Side-chain variants of a minibinder against a peptide chain release factor domain protein

The target is the prokaryotic-type class I peptide chain release factors domain-containing protein from Mucoromycota.

Target sequence: MTMKDREKVENWARNFTKDSIPKGLLTLNFVRASGPGGQNVNKVNTKVDMRFVVDEALWLPEYVRDQLNSKESNRINKNGEYVLTSDRKRTQMANLDDCMEKLHDILLKMAELPKLPDAETLEKLERIKKAGNNRRKLNKQLQSQKKSSRRVSRDD

Starting minibinder sequence: MTPAEARAKFKEIVRKAINAGGDGLAAFAAVVAYAAEEGPEVEEQMGELFDETLVPLMNAQEKPFDGLSPEEQEEHQRRILERIDQ

The predicted pose of the binder on its target:
Amino acid sequence: MTMKDREKVENWARNFTKDSIPKGLLTLNFVRASGPGGQNVNKVNTKVDMRFVVDEALWLPEYVRDQLNSKESNRINKNGEYVLTSDRKRTQMANLDDCMEKLHDILLKMAELPKLPDAETLEKLERIKKAGNNRRKLNKQLQSQKKSSRRVSRDD
Amino acid sequence: MTPAEARAKFKEIVRKAINAGGDGLAAFAAVVAYAAEEGPEVEEQMGELFDETLVPLMNAQEKPFDGLSPEEQEEHQRRILERIDQ
Repeated sequence: MTMKDREKVENWARNFTKDSIPKGLLTLNFVRASGPGGQNVNKVNTKVDMRFVVDEALWLPEYVRDQLNSKESNRINKNGEYVLTSDRKRTQMANLDDCMEKLHDILLKMAELPKLPDAETLEKLERIKKAGNNRRKLNKQLQSQKKSSRRVSRDD
Repeated sequence: MTPAEARAKFKEIVRKAINAGGDGLAAFAAVVAYAAEEGPEVEEQMGELFDETLVPLMNAQEKPFDGLSPEEQEEHQRRILERIDQ
């Protein structure tokens, strides 16, 4: 992952709220039972099922889609849909809100990047790594020349 | 709120969201935002009104709103407006 790709994910996550979720791209199913009388049916069957196809979710950074496919595979069905449900609230509206909150939390968790050293530390580590590799190559070349054998050009 | 006041406010919020080009989820977001400012009693009232009116229409929708044709989007919006007036 490049530094530019890392910055895109970080900027996305910083600006990504529950209201940022593109609701028009979600598939919803509200479990509703037909019962005698018809009243309070929503209280008995308030379950909400919320889905979207992970690989089609262009509103997510590619990194976040990859993290969902990797770390959340248990919630992705055979059609590639990420599935969230809620039934712990009294109304389906409240369970839908619960699903939106859960989705927001999960997406931010998937956007968490491994900690990186600062740029100065990274440059220092790269110089140390390169110096070590160059030293090993140089020592091999010097040992080969000492034995009067020369097999490769020096290019470090 | 009284039941009549809650119903009138719910209709106002939903109509505004739909007339701005939104769908049932846009109306959901607007109702939730309003109810959160008002407190738990209003949240329950708005939830019951939402479940009664919008959930059946949203549940009948087989594709996400943005995946519907323009004609299907207008039909969905029209049905919402008709439903809240019942």

All structures and binding outcomes described here are computational predictions, and none has been measured.

In the p.Asp66Glu variant, the predicted interaction with the target is weaker than in the starting design. Binder Asp66 lies in a loop, where it rests against target Gly24 and shares a backbone-to-backbone hydrogen bond with it. Glutamate, longer by a methylene group, keeps these contacts and also reaches target Leu25. The contacts do not explain the decline, and Asp66 stays.

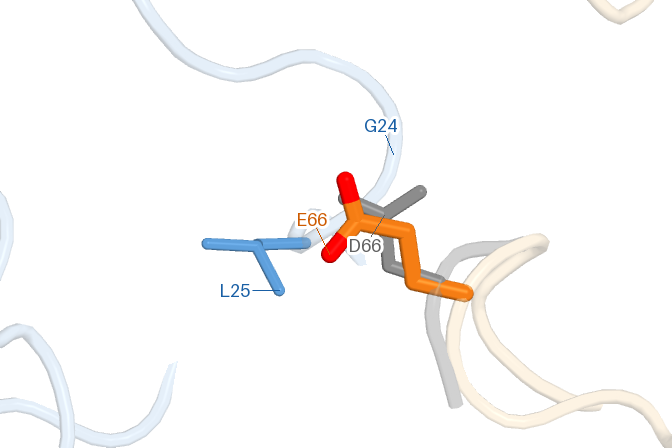
The p.Asp66Glu site, with the old side chain in gray, the new one in orange, and target Gly24 and Leu25 in blue. Here and below, any dashes link polar atoms that lie close in one sampled model; the description keeps to bonds found in a majority of the models.

In the p.Phe28Ile variant, modelled recognition of the target is poorer than in the best design so far. Phe28, on the binder's second helix, lies against target Met93, Leu96 and Asp97. Isoleucine keeps the methionine and leucine contacts but loses the aspartate. Elsewhere, binder Val32 picks up target Asp97 and binder Met46 meets target Met93, yet these gains apparently cannot replace a broad aromatic ring.

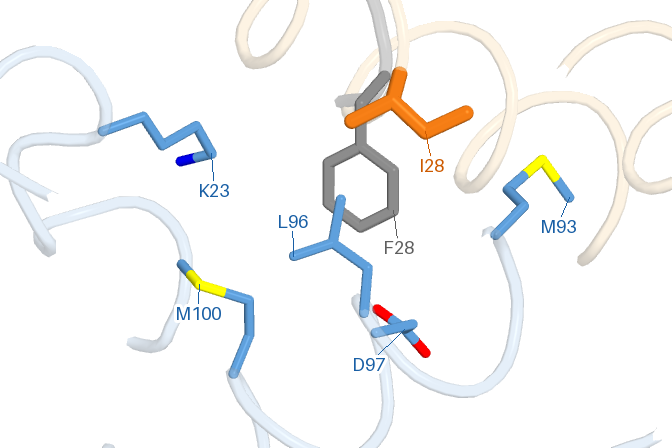
The p.Phe28Ile mutation beside target Lys23, Met93, Leu96, Asp97 and Met100.

Applied to the best design so far, p.Asp51Ser is predicted to disfavor binding strongly. Asp51, on the binder's third helix, touches target Thr91 and Gln92 and hydrogen-bonds to the backbone of target Gln92 and Met93. These last residues begin a helix, where exposed amide groups typically welcome a carboxylate. The variant cannot be placed reliably on the target, plausibly because serine lacks both the charge and the reach of aspartate.

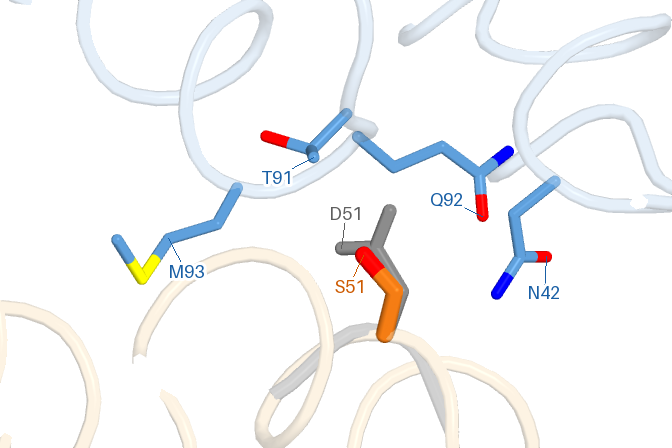
The p.Asp51Ser variant laid onto the earlier design's pose, with target Asn42, Thr91, Gln92 and Met93.

In the calculations, p.Phe50Ile weakens binding greatly. Phe50, also on the binder's third helix, is one of the nonpolar side chains gathered around target Met93. With isoleucine, no dependable bound arrangement emerges. Aromatic rings pair well with the polarizable sulfur of methionine, and a shorter, branched side chain may be a poor substitute.

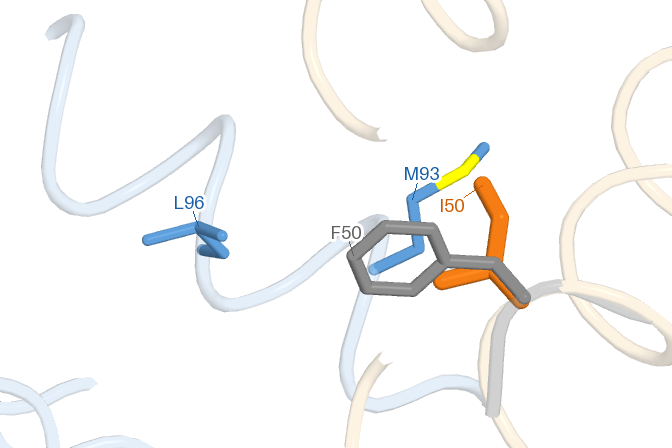
The p.Phe50Ile variant superimposed on the earlier pose, with target Met93 and Leu96.

Binding is next computed for p.Phe28Leu, which hurts it severely. Whereas binder Phe28 spans target Met93, Leu96 and Asp97, the leucine variant has no trustworthy placement from which to read contacts. Taken with the isoleucine result, this suggests that hydrophobicity alone is insufficient here, although it is unclear why leucine fares worse.

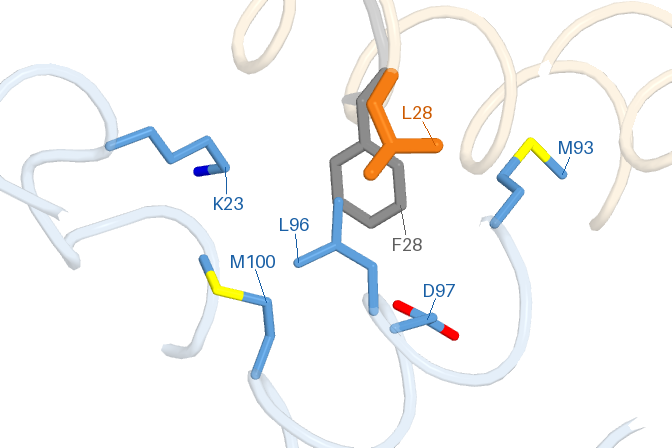
The p.Phe28Leu variant overlaid on the earlier pose, with target Lys23, Met93, Leu96, Asp97 and Met100.

Following p.Asp51His, the complex is predicted to be far less stable. Its geometry becomes too uncertain to show whether anything replaces the bonds from binder Asp51 to the backbone of target Gln92 and Met93. Histidine, like serine, can form hydrogen bonds, so the site probably calls for something more specific, namely a compact, negatively charged acceptor.

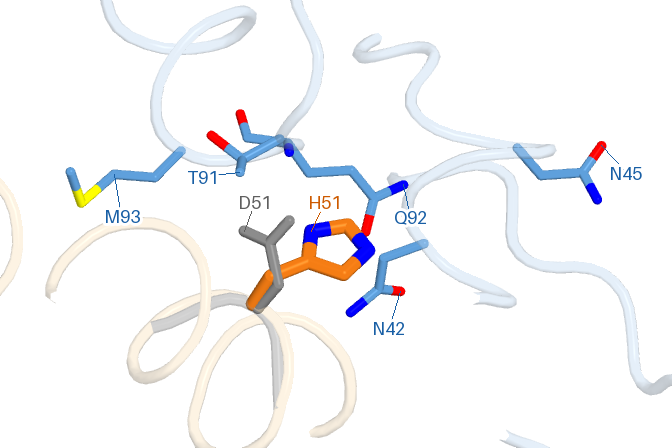
The p.Asp51His variant laid onto the earlier pose, with target Asn42, Asn45, Thr91, Gln92 and Met93.

In the p.Phe28Asp variant, the modelled interaction with the target is greatly weakened, and no convincing complex is found. In place of the binder's ring, a small carboxylate would face nonpolar target Met93 and Leu96 and the like charge of target Asp97. Charge repulsion may therefore compound the loss of aromatic surface.

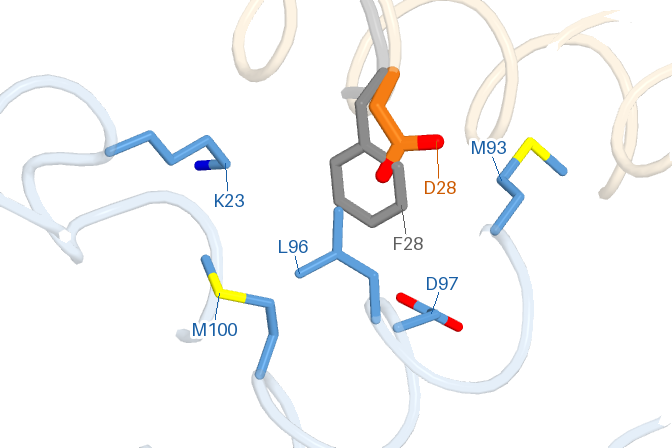
The p.Phe28Asp variant set on the earlier pose, with target Lys23, Met93, Leu96, Asp97 and Met100.

In the p.Pro64Leu variant, predicted recognition is much poorer than in the best design so far. Binder Pro64 nestles against target Leu25 and Leu26, just ahead of binder Phe65 and Asp66, whose backbones hydrogen-bond to that of target Gly24. With leucine, the binding mode is uncertain. Proline restricts backbone rotation, so it may both supply a compact contact surface and hold this loop in shape.

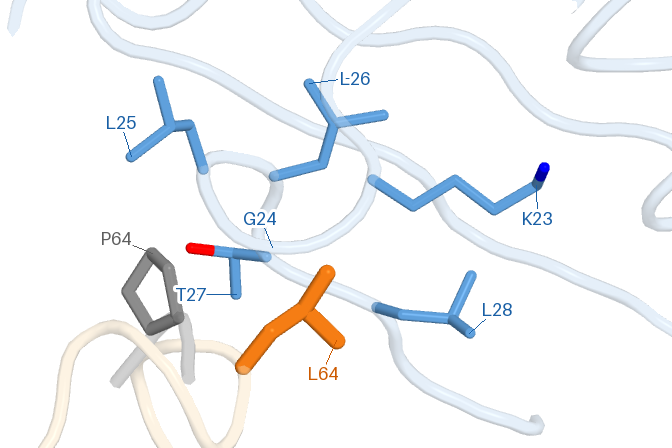
The p.Pro64Leu mutation beside the target segment from Lys23 to Leu28.

Applied to the best design so far, p.Val55Ile is expected to disfavor binding sharply. Val55, on the binder's third helix, fits against target Phe30 and Gln92. Isoleucine preserves the branching and adds only a methylene group, yet the variant has no well-defined position on the target. One reading is that the space is already filled by valine.

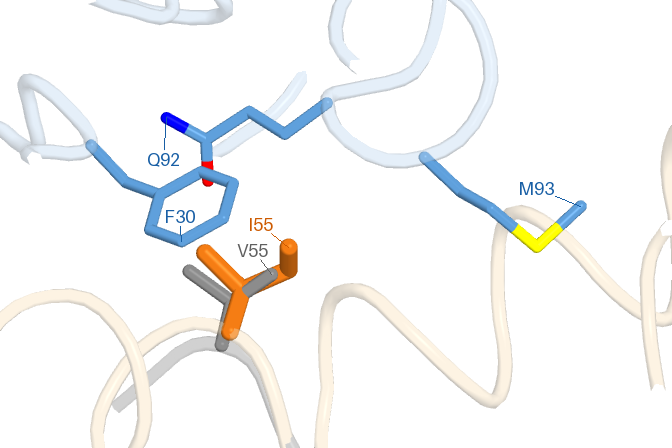
The p.Val55Ile variant superimposed on the earlier pose, with target Phe30, Gln92 and Met93.

The calculations predict that p.Gly47Met weakens binding by a wide margin. Gly47, on the binder's third helix, only grazes target Thr91 and Met93. Methionine yields no credible bound structure. The helix may pass so close to the target here that a long side chain has nowhere to go.

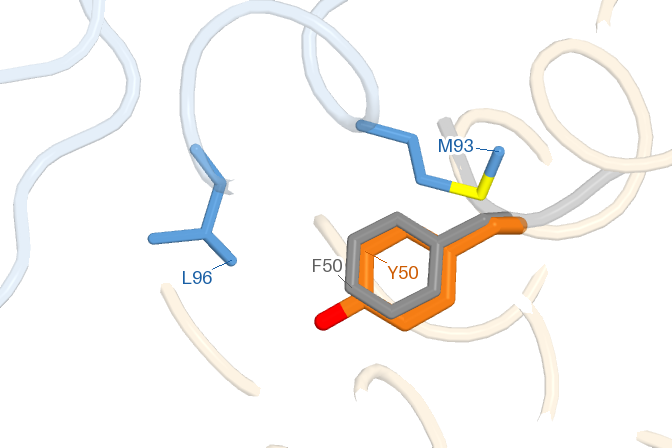
The p.Phe50Tyr mutation beside target Met93 and Leu96.



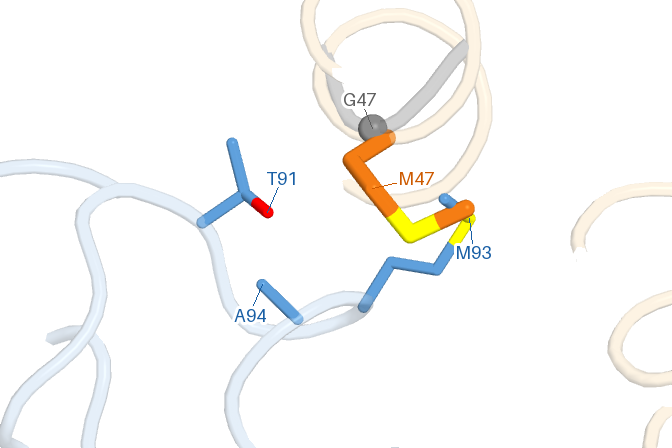
The p.Gly47Met variant overlaid on the earlier pose, with target Thr91, Met93 and Ala94.

Binding is also computed for p.Phe50Tyr, tried just before p.Gly47Met, which hurts it badly. Tyrosine retains the ring with which binder Phe50 meets target Met93, but its contacts cannot be assigned with confidence. The added hydroxyl may be crowded, or buried without a partner. Together with the isoleucine result, this points to a need for both the shape and the nonpolar character of phenylalanine.

Following p.Gly47Asn, the modelled complex is much less stable. The glancing approach of binder Gly47 to target Thr91 and Met93 again gives way to an unreliable placement. Since a polar and a nonpolar replacement fare alike, lack of room is a likelier cause than polarity. None of the mutations up to this point is carried forward.

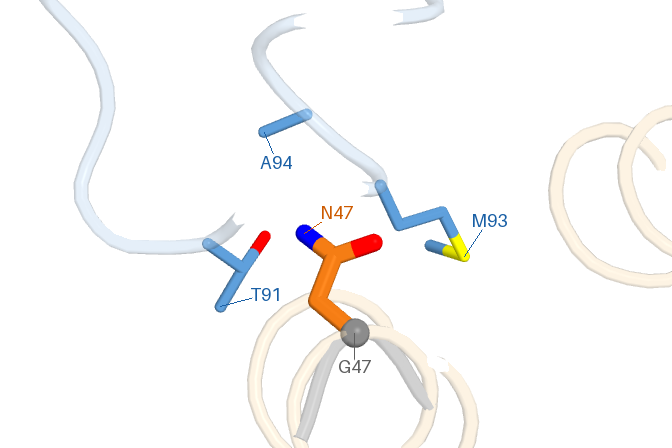
The p.Gly47Asn variant laid onto the earlier pose, with target Thr91, Met93 and Ala94.

In the p.Glu48Asp variant, the predicted interaction with the target is strengthened. Glu48, on the binder's third helix, scarcely brushes target Lys43 and Thr91, whereas aspartate forms a salt bridge with target Arg90. The charge is unchanged, so the shorter side chain probably positions it better. Around target Met93, binder Met46 gains a contact and binder Val31 loses one. This variant becomes the best design so far.

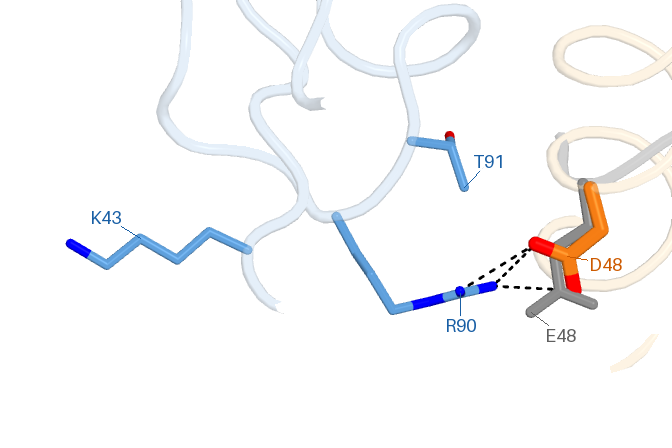
The p.Glu48Asp mutation beside target Lys43, Arg90 and Thr91.

In the p.Phe28Trp variant, computed recognition is about equal to that of the best design so far. In that design, binder Phe28 touches target Met100 as well as Met93, Leu96 and Asp97. Tryptophan keeps all of these, reaches target Lys23 and hydrogen-bonds to the backbone of target Met93. Its tolerance supports a preference for an aromatic ring, although the extra contacts bring no clear advantage. Phe28 is retained.

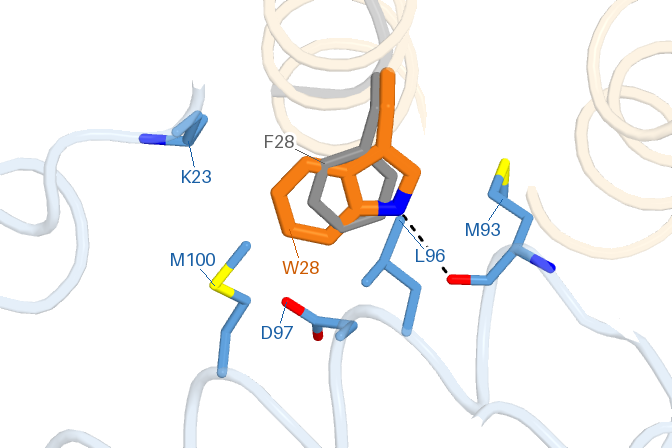
The p.Phe28Trp mutation beside target Lys23, Met93, Leu96, Asp97 and Met100.

Applied to the best design so far, p.Leu25Met is predicted to favor binding. The binder's Leu25, on its second helix, contacts target Lys23, Leu26, Leu28 and Leu96. Methionine gives up target Leu26, keeps the others and reaches target Met100. Its longer, unbranched side chain may adapt better to the largely nonpolar surface between the target's strand and helix. The mutation is carried forward alongside p.Glu48Asp.

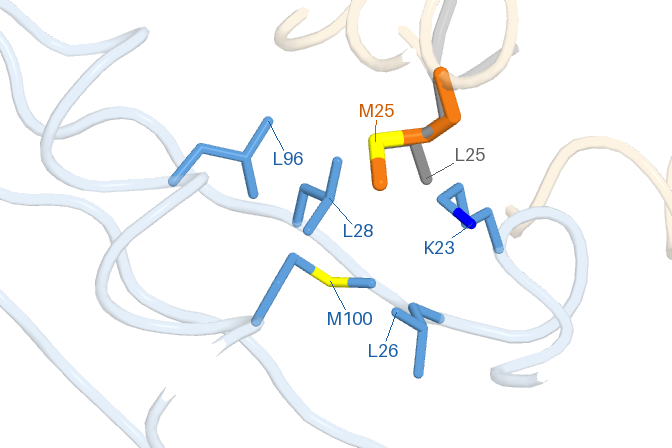
The p.Leu25Met mutation beside target Lys23, Leu26, Leu28, Leu96 and Met100.

In the calculations, p.Glu44Asp leaves binding essentially unchanged. Glu44, on the binder's third helix, already forms a salt bridge with target Arg90. Aspartate preserves it, adding packing and a backbone hydrogen bond to the same arginine. The charge pairing seems to matter more here than side-chain length, and Glu44 stays.

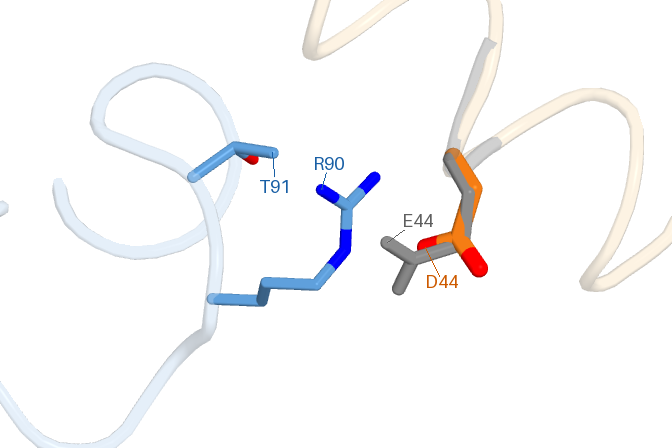
The p.Glu44Asp mutation beside target Arg90 and Thr91.

The best design overall combines p.Leu25Met and p.Glu48Asp, and its predicted binding is far better than that of the starting design.

Final sequence: MTPAEARAKFKEIVRKAINAGGDGMAAFAAVVAYAAEEGPEVEEQMGDLFDETLVPLMNAQEKPFDGLSPEEQEEHQRRILERIDQ

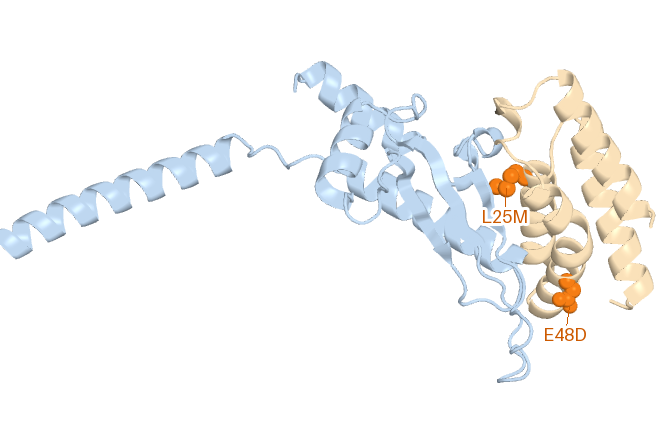
The whole final complex, with the target in pale blue, the binder in pale orange, and the side chains that differ from the start as orange spheres.

Against this target, the predictions favor a binder that surrounds target Met93 with nonpolar side chains, supplied in the final design by Phe28, Val31, Val32, Met46 and Phe50. Binder position 28 is best served by an aromatic ring, either phenylalanine or tryptophan, and position 50 by phenylalanine. At binder position 25, methionine is preferred to leucine and extends from target Lys23 and Leu28 to Leu96 and Met100.

The favored polar contacts come largely from carboxylates. Binder Asp51 meets the backbone of target Gln92 and Met93, while binder Asp48 and either acidic residue at position 44 pair with target Arg90. Further along, binder Val55, Met58 and Asn59 lie against target Phe30, though the latter two are untested by mutation, and the binder loop from Pro64 to Asp66 engages target Gly24 to Leu26.

The predictions argue against aliphatic or acidic replacements for binder Phe28, isoleucine or tyrosine for Phe50, serine or histidine for Asp51, and leucine for Pro64. They also disfavor adding a side chain at binder Gly47 or lengthening Val55 or Asp66, where even one extra methylene group is costly.